Designing a minibinder for a Gordonia endonuclease domain-containing protein

The target is an endonuclease domain-containing protein from Gordonia, possibly a single domain of it: MSSGARSEAERITAKLLDGSGFTGWSANTPACGYVLDFAFEASKIAIEIDGMAFHSDAVAFQRDRTRQNDVVANGWTVLRFT

The starting minibinder is: MIIRAEFGDEVLEVETPPDVASLVRRIFGLVLSLYVLEEANRTGRPVRVRVSAVDSDLALDFTVEPGVSPEDIDLAPFR

A model of the two together, with the target as the first chain:
């Protein structure tokens, strides 16, 4: 079970995407060896809802940068907010 | 192509292929609205958001007001 704050942010993001009329996206999408929070696969746009509401420790923060670099190297535009 | 987002005292830029830049701009604005709403609610002060493509006249320019539930964010700017 995901953290309550992170799961809520994901739920709200999905609701806002639907309400804005965006199509062609999916949640929890496998790509590049990771699971992206939201992805527009045809456009290669990723949204990362970082769990920074709980303040990641230094190790988790460093893994996140490696993850983003890998996803960008595979041609994705990554929108990530921490 | 560079999409530049300005909000509060912060600036974020992302590079994206030109053919999806309009979509990136809309998505960026939507996610930023959710992100900055917490700050607006915390301070009681509105937060202006501007998202533009660097060599384009196209821009989103709007203000996130305090006192709104995240689920009730005005979605009209992202059309």
């Amino acid at each position: 079970m995901s953290s309550g704050a992170r799961s809520e942010a994901e739920r709200i993001t999905a609701k806002l995407l639907d309400g804005s009329g965006f199509t062609g996206w999916s949640a929890n999408t496998p790509a590049c060896g990771y699971v992206l929070d939201f992805a527009f696969e045809a456009s290669k746009i990723a949204i990362e809802i970082d769990g920074m509401a709980f303040h990641s420790d230094a190790v988790a923060f460093q893994r996140d940068r490696t993850r983003q670099n890998d996803v960008v190297a595979n041609g994705w535009t990554v929108l990530r907010f921490t | 192509m560079i999409i530049r987002a300005e909000f509060g005292d912060e600036v974020l830029e992302v590079e994206t292929p030109p053919d999806v830049a309009s979509l990136v701009r809309r998505i960026f604005g939507l996610v930023l609205s959710l992100y900055v709403l917490e700050e607006a609610n915390r301070t009681g002060r509105p937060v202006r958001v501007r998202v533009s493509a660097v060599d384009s006249d196209l821009a989103l320019d709007f203000t996130v007001e305090p006192g709104v539930s995240p689920e009730d964010i005005d979605l009209a700017p992202f059309r």

Every statement about binding here rests on a computed assessment of a modelled interface, so neither structures nor outcomes are measured.

What happens with valine in place of Arg25, on the binder's first helix? Predicted binding is improved. Neither side chain keeps a steady hold on the target, and elsewhere binder Glu71 loses its salt bridge to target Lys15, so the contacts do not explain the gain. The Val25 design becomes the incumbent, the one the next round builds on and is compared with.

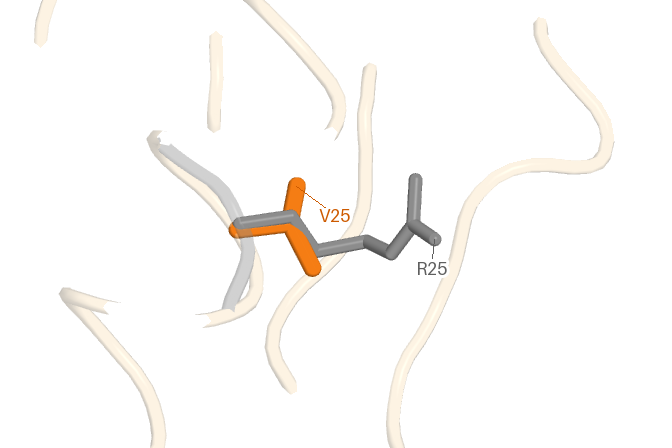
Valine (orange) in place of binder Arg25 (gray), with no target residue, otherwise blue in close-ups, near enough to draw. These views use one predicted model apiece and draw its polar contacts as dashes; the description keeps to bonds found in a majority of the models.

How does the binder fare with histidine in place of Thr16, on the second strand, and phenylalanine in place of Leu32, on the first helix? The pair brings a large predicted loss. His16 keeps the hydrogen bond to target Thr77 and also reaches Ile45, but Phe32 gives up leucine's contact with target Phe81. Binder Leu23, Phe28 and Leu34 shed hydrophobic contacts too, suggesting that added bulk at one or both sites unsettles the helix.

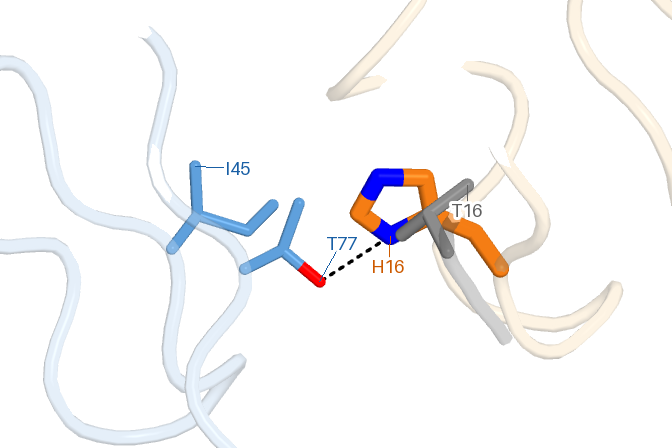
Histidine in place of binder Thr16, beside target Ile45 and Thr77.

What about serine in place of Val20, in a binder loop, with phenylalanine in place of Tyr35, on the first helix? Predicted binding is essentially unchanged, and the incumbent stays. Val20 rests against target Ser43, which serine only grazes. Phe35 keeps tyrosine's contact with target Phe81 and adds Met52 and Thr82. The swaps may offset each other, or each may matter little.

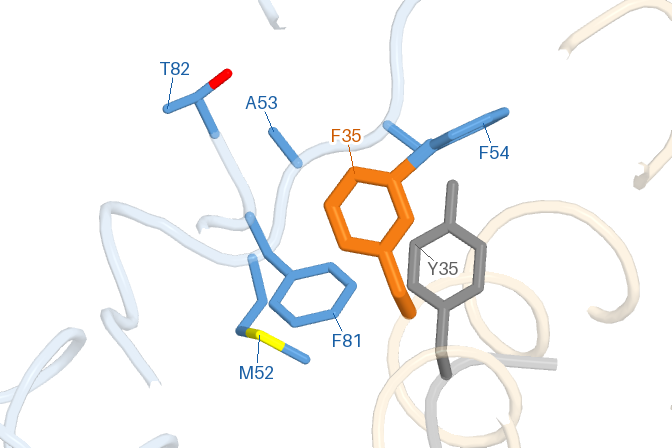
Phenylalanine in place of binder Tyr35, with target Met52, Ala53, Phe54, Phe81 and Thr82.

What comes of glutamine in place of Val20 together with phenylalanine in place of Leu30, on the binder's first helix? They are expected to reduce affinity sharply. Gln20 still meets target Ser43, and Phe30 adds target Thr13 to leucine's partners, Leu16, Leu17 and Phe22. However, binder Leu34 and Glu71 both let go of target Ile12. The ring may wedge the surfaces apart, though glutamine could share the blame.

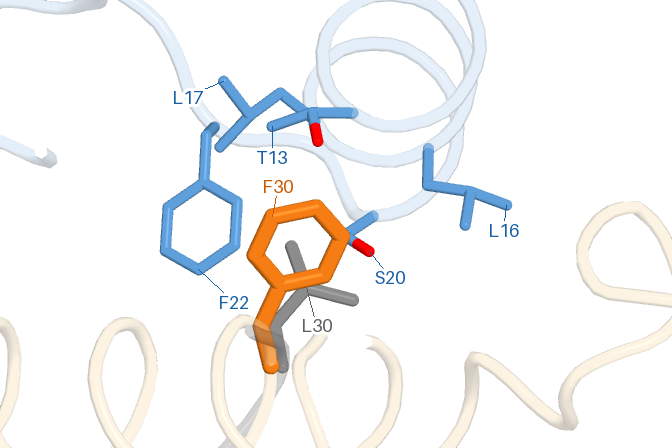
Phenylalanine in place of binder Leu30, among target Thr13, Leu16, Leu17, Ser20 and Phe22.

What does a charge on the binder's first helix do, with glutamate in place of Leu23? Predicted binding holds about level. Leucine lies against target Phe22 and Ile45, whereas glutamate keeps Ile45, drops Phe22 and forms a hydrogen bond to target Ser43. A polar contact seems to compensate for a hydrophobic one. The swap is not kept.

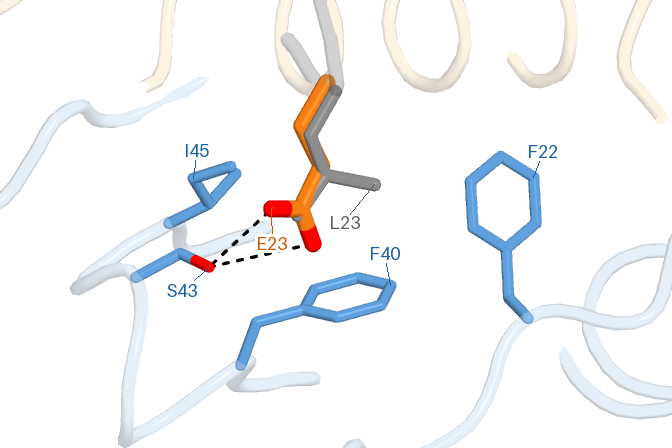
Glutamate in place of binder Leu23, near target Phe22, Phe40, Ser43 and Ile45.

How do alanine in place of Leu30 and phenylalanine in place of Tyr35 behave together on that helix? They are predicted to boost binding. Ala30 withdraws from target Leu16 and Leu17 but retains Phe22, while Phe35, lacking tyrosine's hydroxyl, touches target Ile49 as well as Phe81. Elsewhere, binder Leu75 gains target Ser20 and binder Glu71 leaves target Ile12.

A smaller residue at 30 may let the helix settle, and a less polar ring may suit the hydrophobic surface, but neither swap is tested alone. Both join Val25 in the new incumbent.

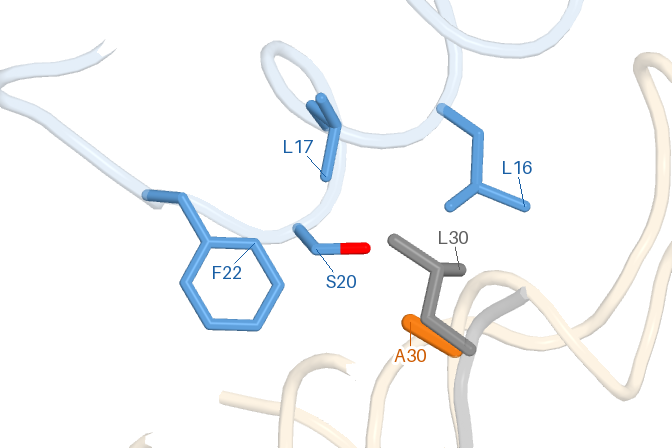
Alanine in place of binder Leu30, facing target Leu16, Leu17, Ser20 and Phe22.

Does glutamate in place of Leu23 act differently in this updated binder? Once more, predicted binding is about the same. The trade repeats, with target Phe22 lost, Ile45 retained and a hydrogen bond made to Ser43. This position appears to straddle hydrophobic and polar surface, making either chemistry usable. Leu23 stays.

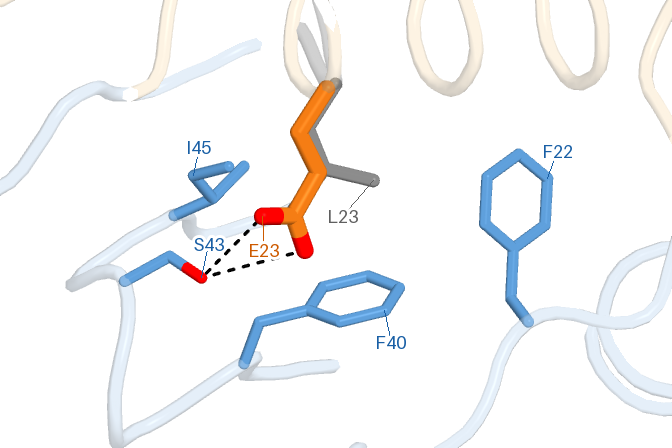
Glutamate in place of Leu23 in the updated binder, with target Phe22, Phe40, Ser43 and Ile45.

What follows from isoleucine in place of Val14, on the binder's second strand, and proline in place of Glu71, in a loop? Predicted binding is greatly reduced. Ile14 holds target Leu79 but loses Thr77, as does binder Val24. Proline cannot reproduce glutamate's salt bridge to target Arg11, and the contact with Lys15 goes too. Either disturbed strand packing or the missing charge pair could be responsible.

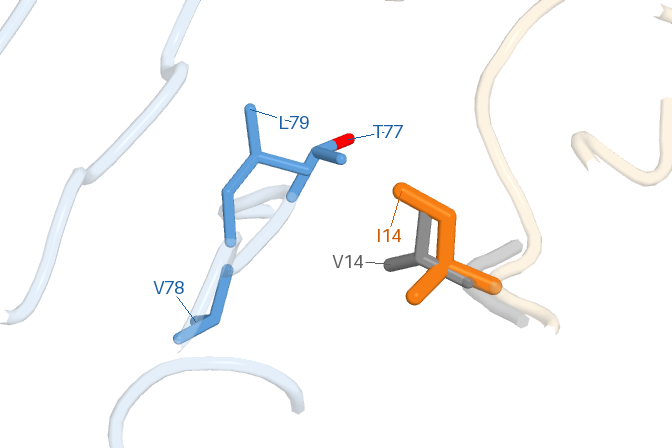
Isoleucine in place of binder Val14, alongside target Thr77, Val78 and Leu79.

And proline in place of Asp57, in another binder loop? This round yields no clear predicted gain or loss. Neither residue has a lasting contact with the target, so the loop can probably accept a stiffer, uncharged residue without affecting the interface. The incumbent stands.

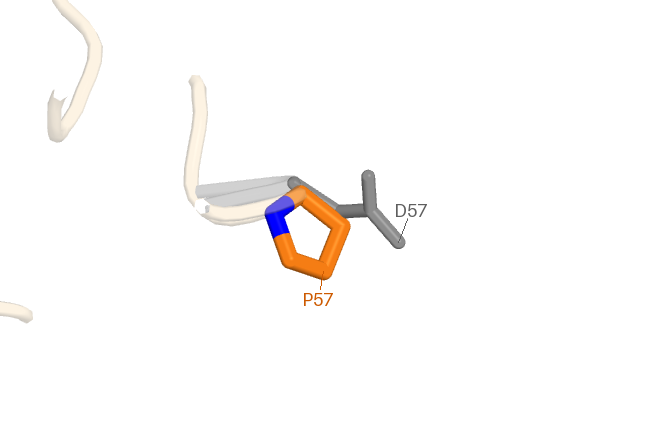
Proline in place of binder Asp57, with no target residue close enough to show.

What is the effect of leucine in place of Phe28, on the binder's first helix? It is predicted to impair binding. Leucine touches the same target residues, Leu79 and Phe81, but binder Val14 and Val24 both lose target Thr77, while binder Val20 picks up target Ile45. The broad aromatic ring probably fills this space better and helps hold its neighbours in position.

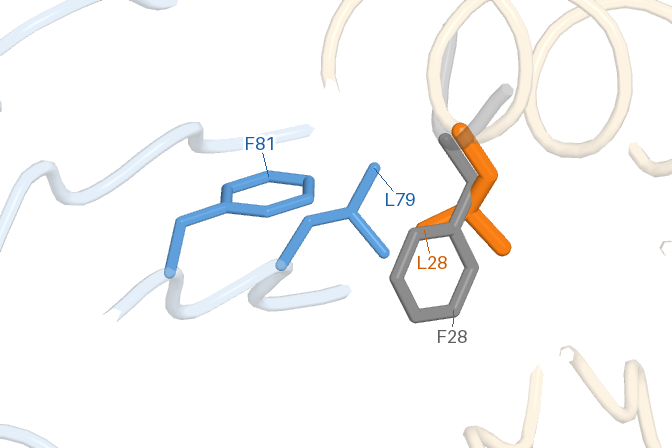
Leucine in place of binder Phe28, against target Leu79 and Phe81.

How about histidine in place of Glu71 and methionine in place of Phe78, both in loop regions near the binder's end? The result is a predicted loss. His71 touches target Ile12 but forfeits the Arg11 salt bridge and the Lys15 contact. Met78 loses phenylalanine's faint touch on target Ser20 and Phe22, and binder Leu75 and Arg79 also slip from Ser20. The charge at 71 may matter, but again a second swap clouds the cause.

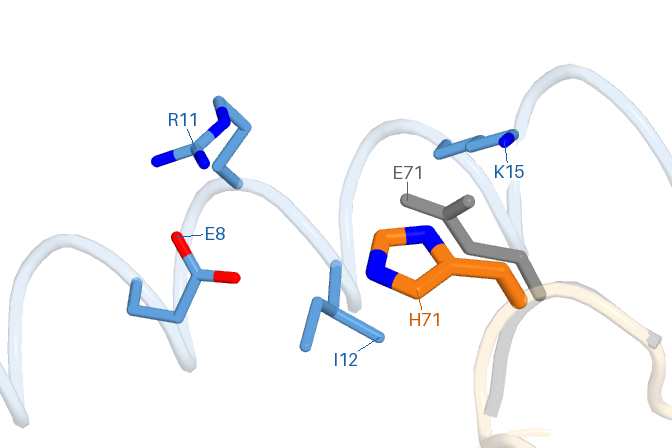
Histidine in place of binder Glu71, near target Glu8, Arg11, Ile12 and Lys15.

Does lysine in place of Arg79, the binder's terminal residue, make a difference? Expected affinity hardly moves, and arginine is retained. Both side chains lean on target Ser20, but only arginine forms a hydrogen bond to the backbone of target Gly19. That bond apparently adds little, perhaps because water competes for it.

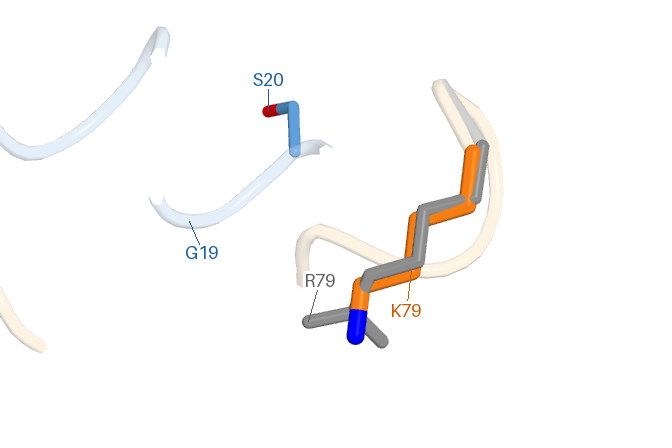
Lysine in place of binder Arg79, next to target Gly19 and Ser20.

What if the binder's first helix regains an original residue, with arginine in place of Val25? Predicted binding is severely reduced. Valine has no stable target contact, yet with arginine the binder can no longer be placed reliably on the target. The direction agrees with the first round. Contacts offer no explanation, though an indirect effect on the binder's own fold is plausible.

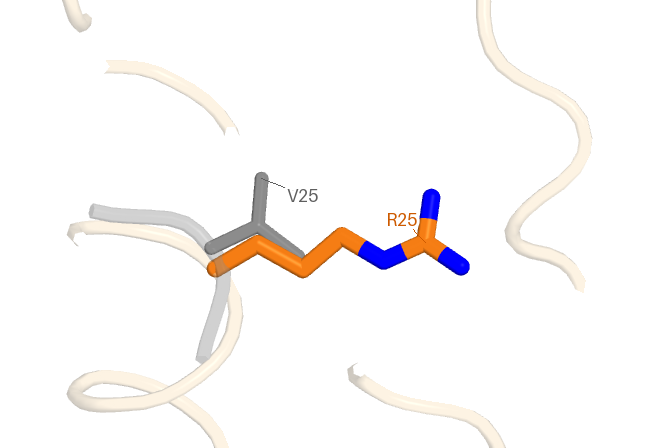
Arginine in place of binder Val25, with no target residue within drawing range.

How does the binder's second strand respond to isoleucine in place of Thr16? The swap is predicted to diminish binding greatly. Isoleucine still touches target Thr77 but cannot make threonine's hydrogen bond, and binder Val14 and Val24 lose Thr77. New contacts from binder Phe7, Leu12 and Val14 to target Val59, Ala60 and Phe61, respectively, suggest a rearranged interface. Extra bulk, the missing hydroxyl or both could be the cause.

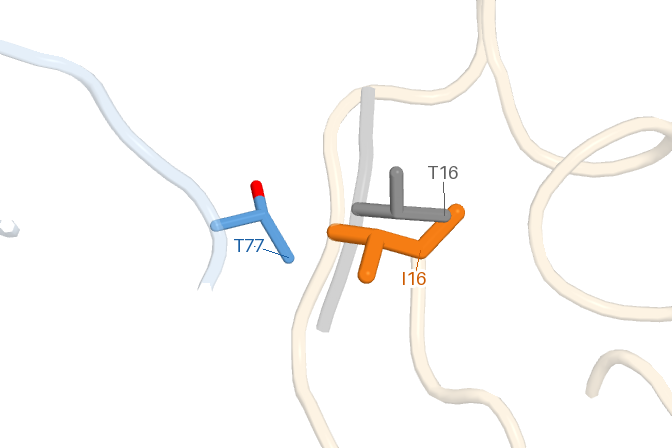
Isoleucine in place of binder Thr16, beside target Thr77.

What results from tyrosine in place of Ile27, on the binder's first helix, plus isoleucine in place of Pro70, in a loop? The predicted loss is large, and no trustworthy arrangement of the complex emerges. In the incumbent, Ile27 nestles among target Phe22, Phe40, Ile45, Ile47 and Leu79, while Pro70 meets target Ile12. A long ring with a polar tip may fit that hydrophobic pocket poorly, although removing proline could also loosen the loop.

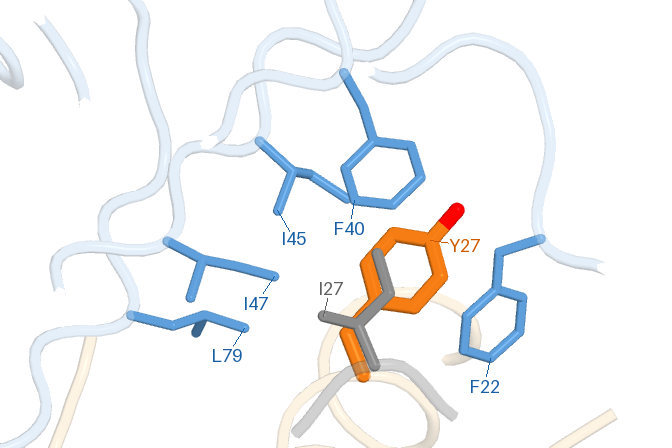
Tyrosine in place of binder Ile27, amid target Phe22, Phe40, Ile45, Ile47 and Leu79.

What about glutamine in place of Pro17, in the loop after the binder's second strand? Predicted binding stays much as it was, and the swap is not adopted. Proline merely brushes target Thr77 and glutamine makes no persistent contact, so little seems to be at stake.

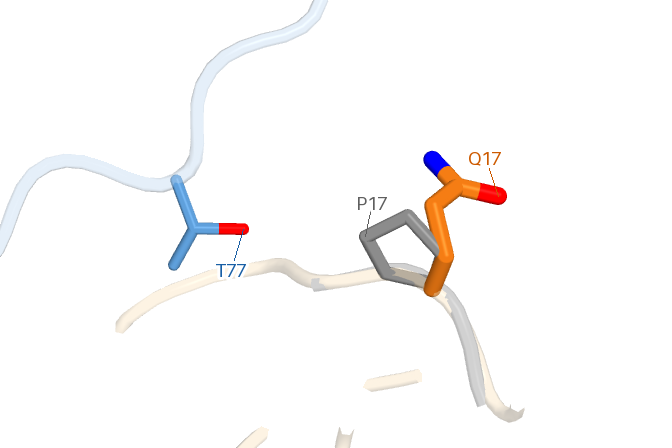
Glutamine in place of binder Pro17, near target Thr77.

Next door on the strand, what does serine in place of Thr16 do? It leaves predicted binding roughly unchanged, so threonine remains. Serine only skims target Thr77, without a steady hydrogen bond. Since that bond can go at little cost, while the histidine design kept it and suffered a large predicted loss, size looks like the better explanation at this position.

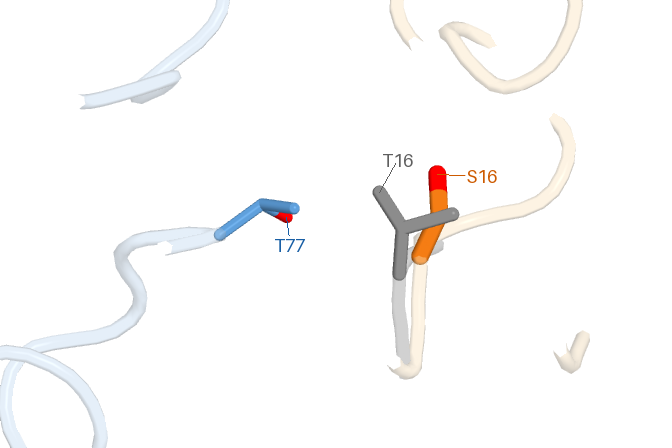
Serine in place of binder Thr16, beside target Thr77.

The best design overall has valine in place of Arg25, alanine in place of Leu30 and phenylalanine in place of Tyr35. Its predicted binding is improved over the start, and its interface is modelled with confidence.

Its sequence is: MIIRAEFGDEVLEVETPPDVASLVVRIFGAVLSLFVLEEANRTGRPVRVRVSAVDSDLALDFTVEPGVSPEDIDLAPFR

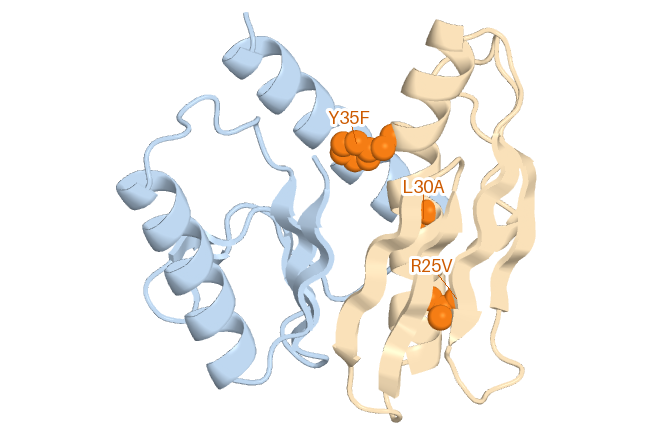
The whole final complex, with the target pale blue, the binder pale orange and the side chains that differ from the start as orange spheres.

For this target, the predictions favor a hydrophobic helix face with carefully sized side chains. Binder Ile27 sits in the pocket formed by target Phe22, Phe40, Ile45, Ile47 and Leu79. Binder Phe28, preferred over leucine, covers target Leu79 and Phe81, with binder Val31 and Leu32 also against Phe81. Small Ala30 and aromatic Phe35 are favored as a pair.

Around that core, they favor a compact threonine or serine at binder position 16 and keeping binder Val14 and Val24 against target Thr77. Binder Glu71 is probably worth retaining opposite target Arg11, though it is never swapped alone. Valine is preferred to arginine at binder position 25 despite making no steady contact, while positions 17, 23, 57 and 79 tolerate the swaps tried.

The predictions argue against extra bulk at binder position 16 and, less certainly because those swaps came in pairs, against aromatic rings at 27, 30 and 32. Here, a side chain that reaches more of the target is no bargain if its neighbours lose their grip.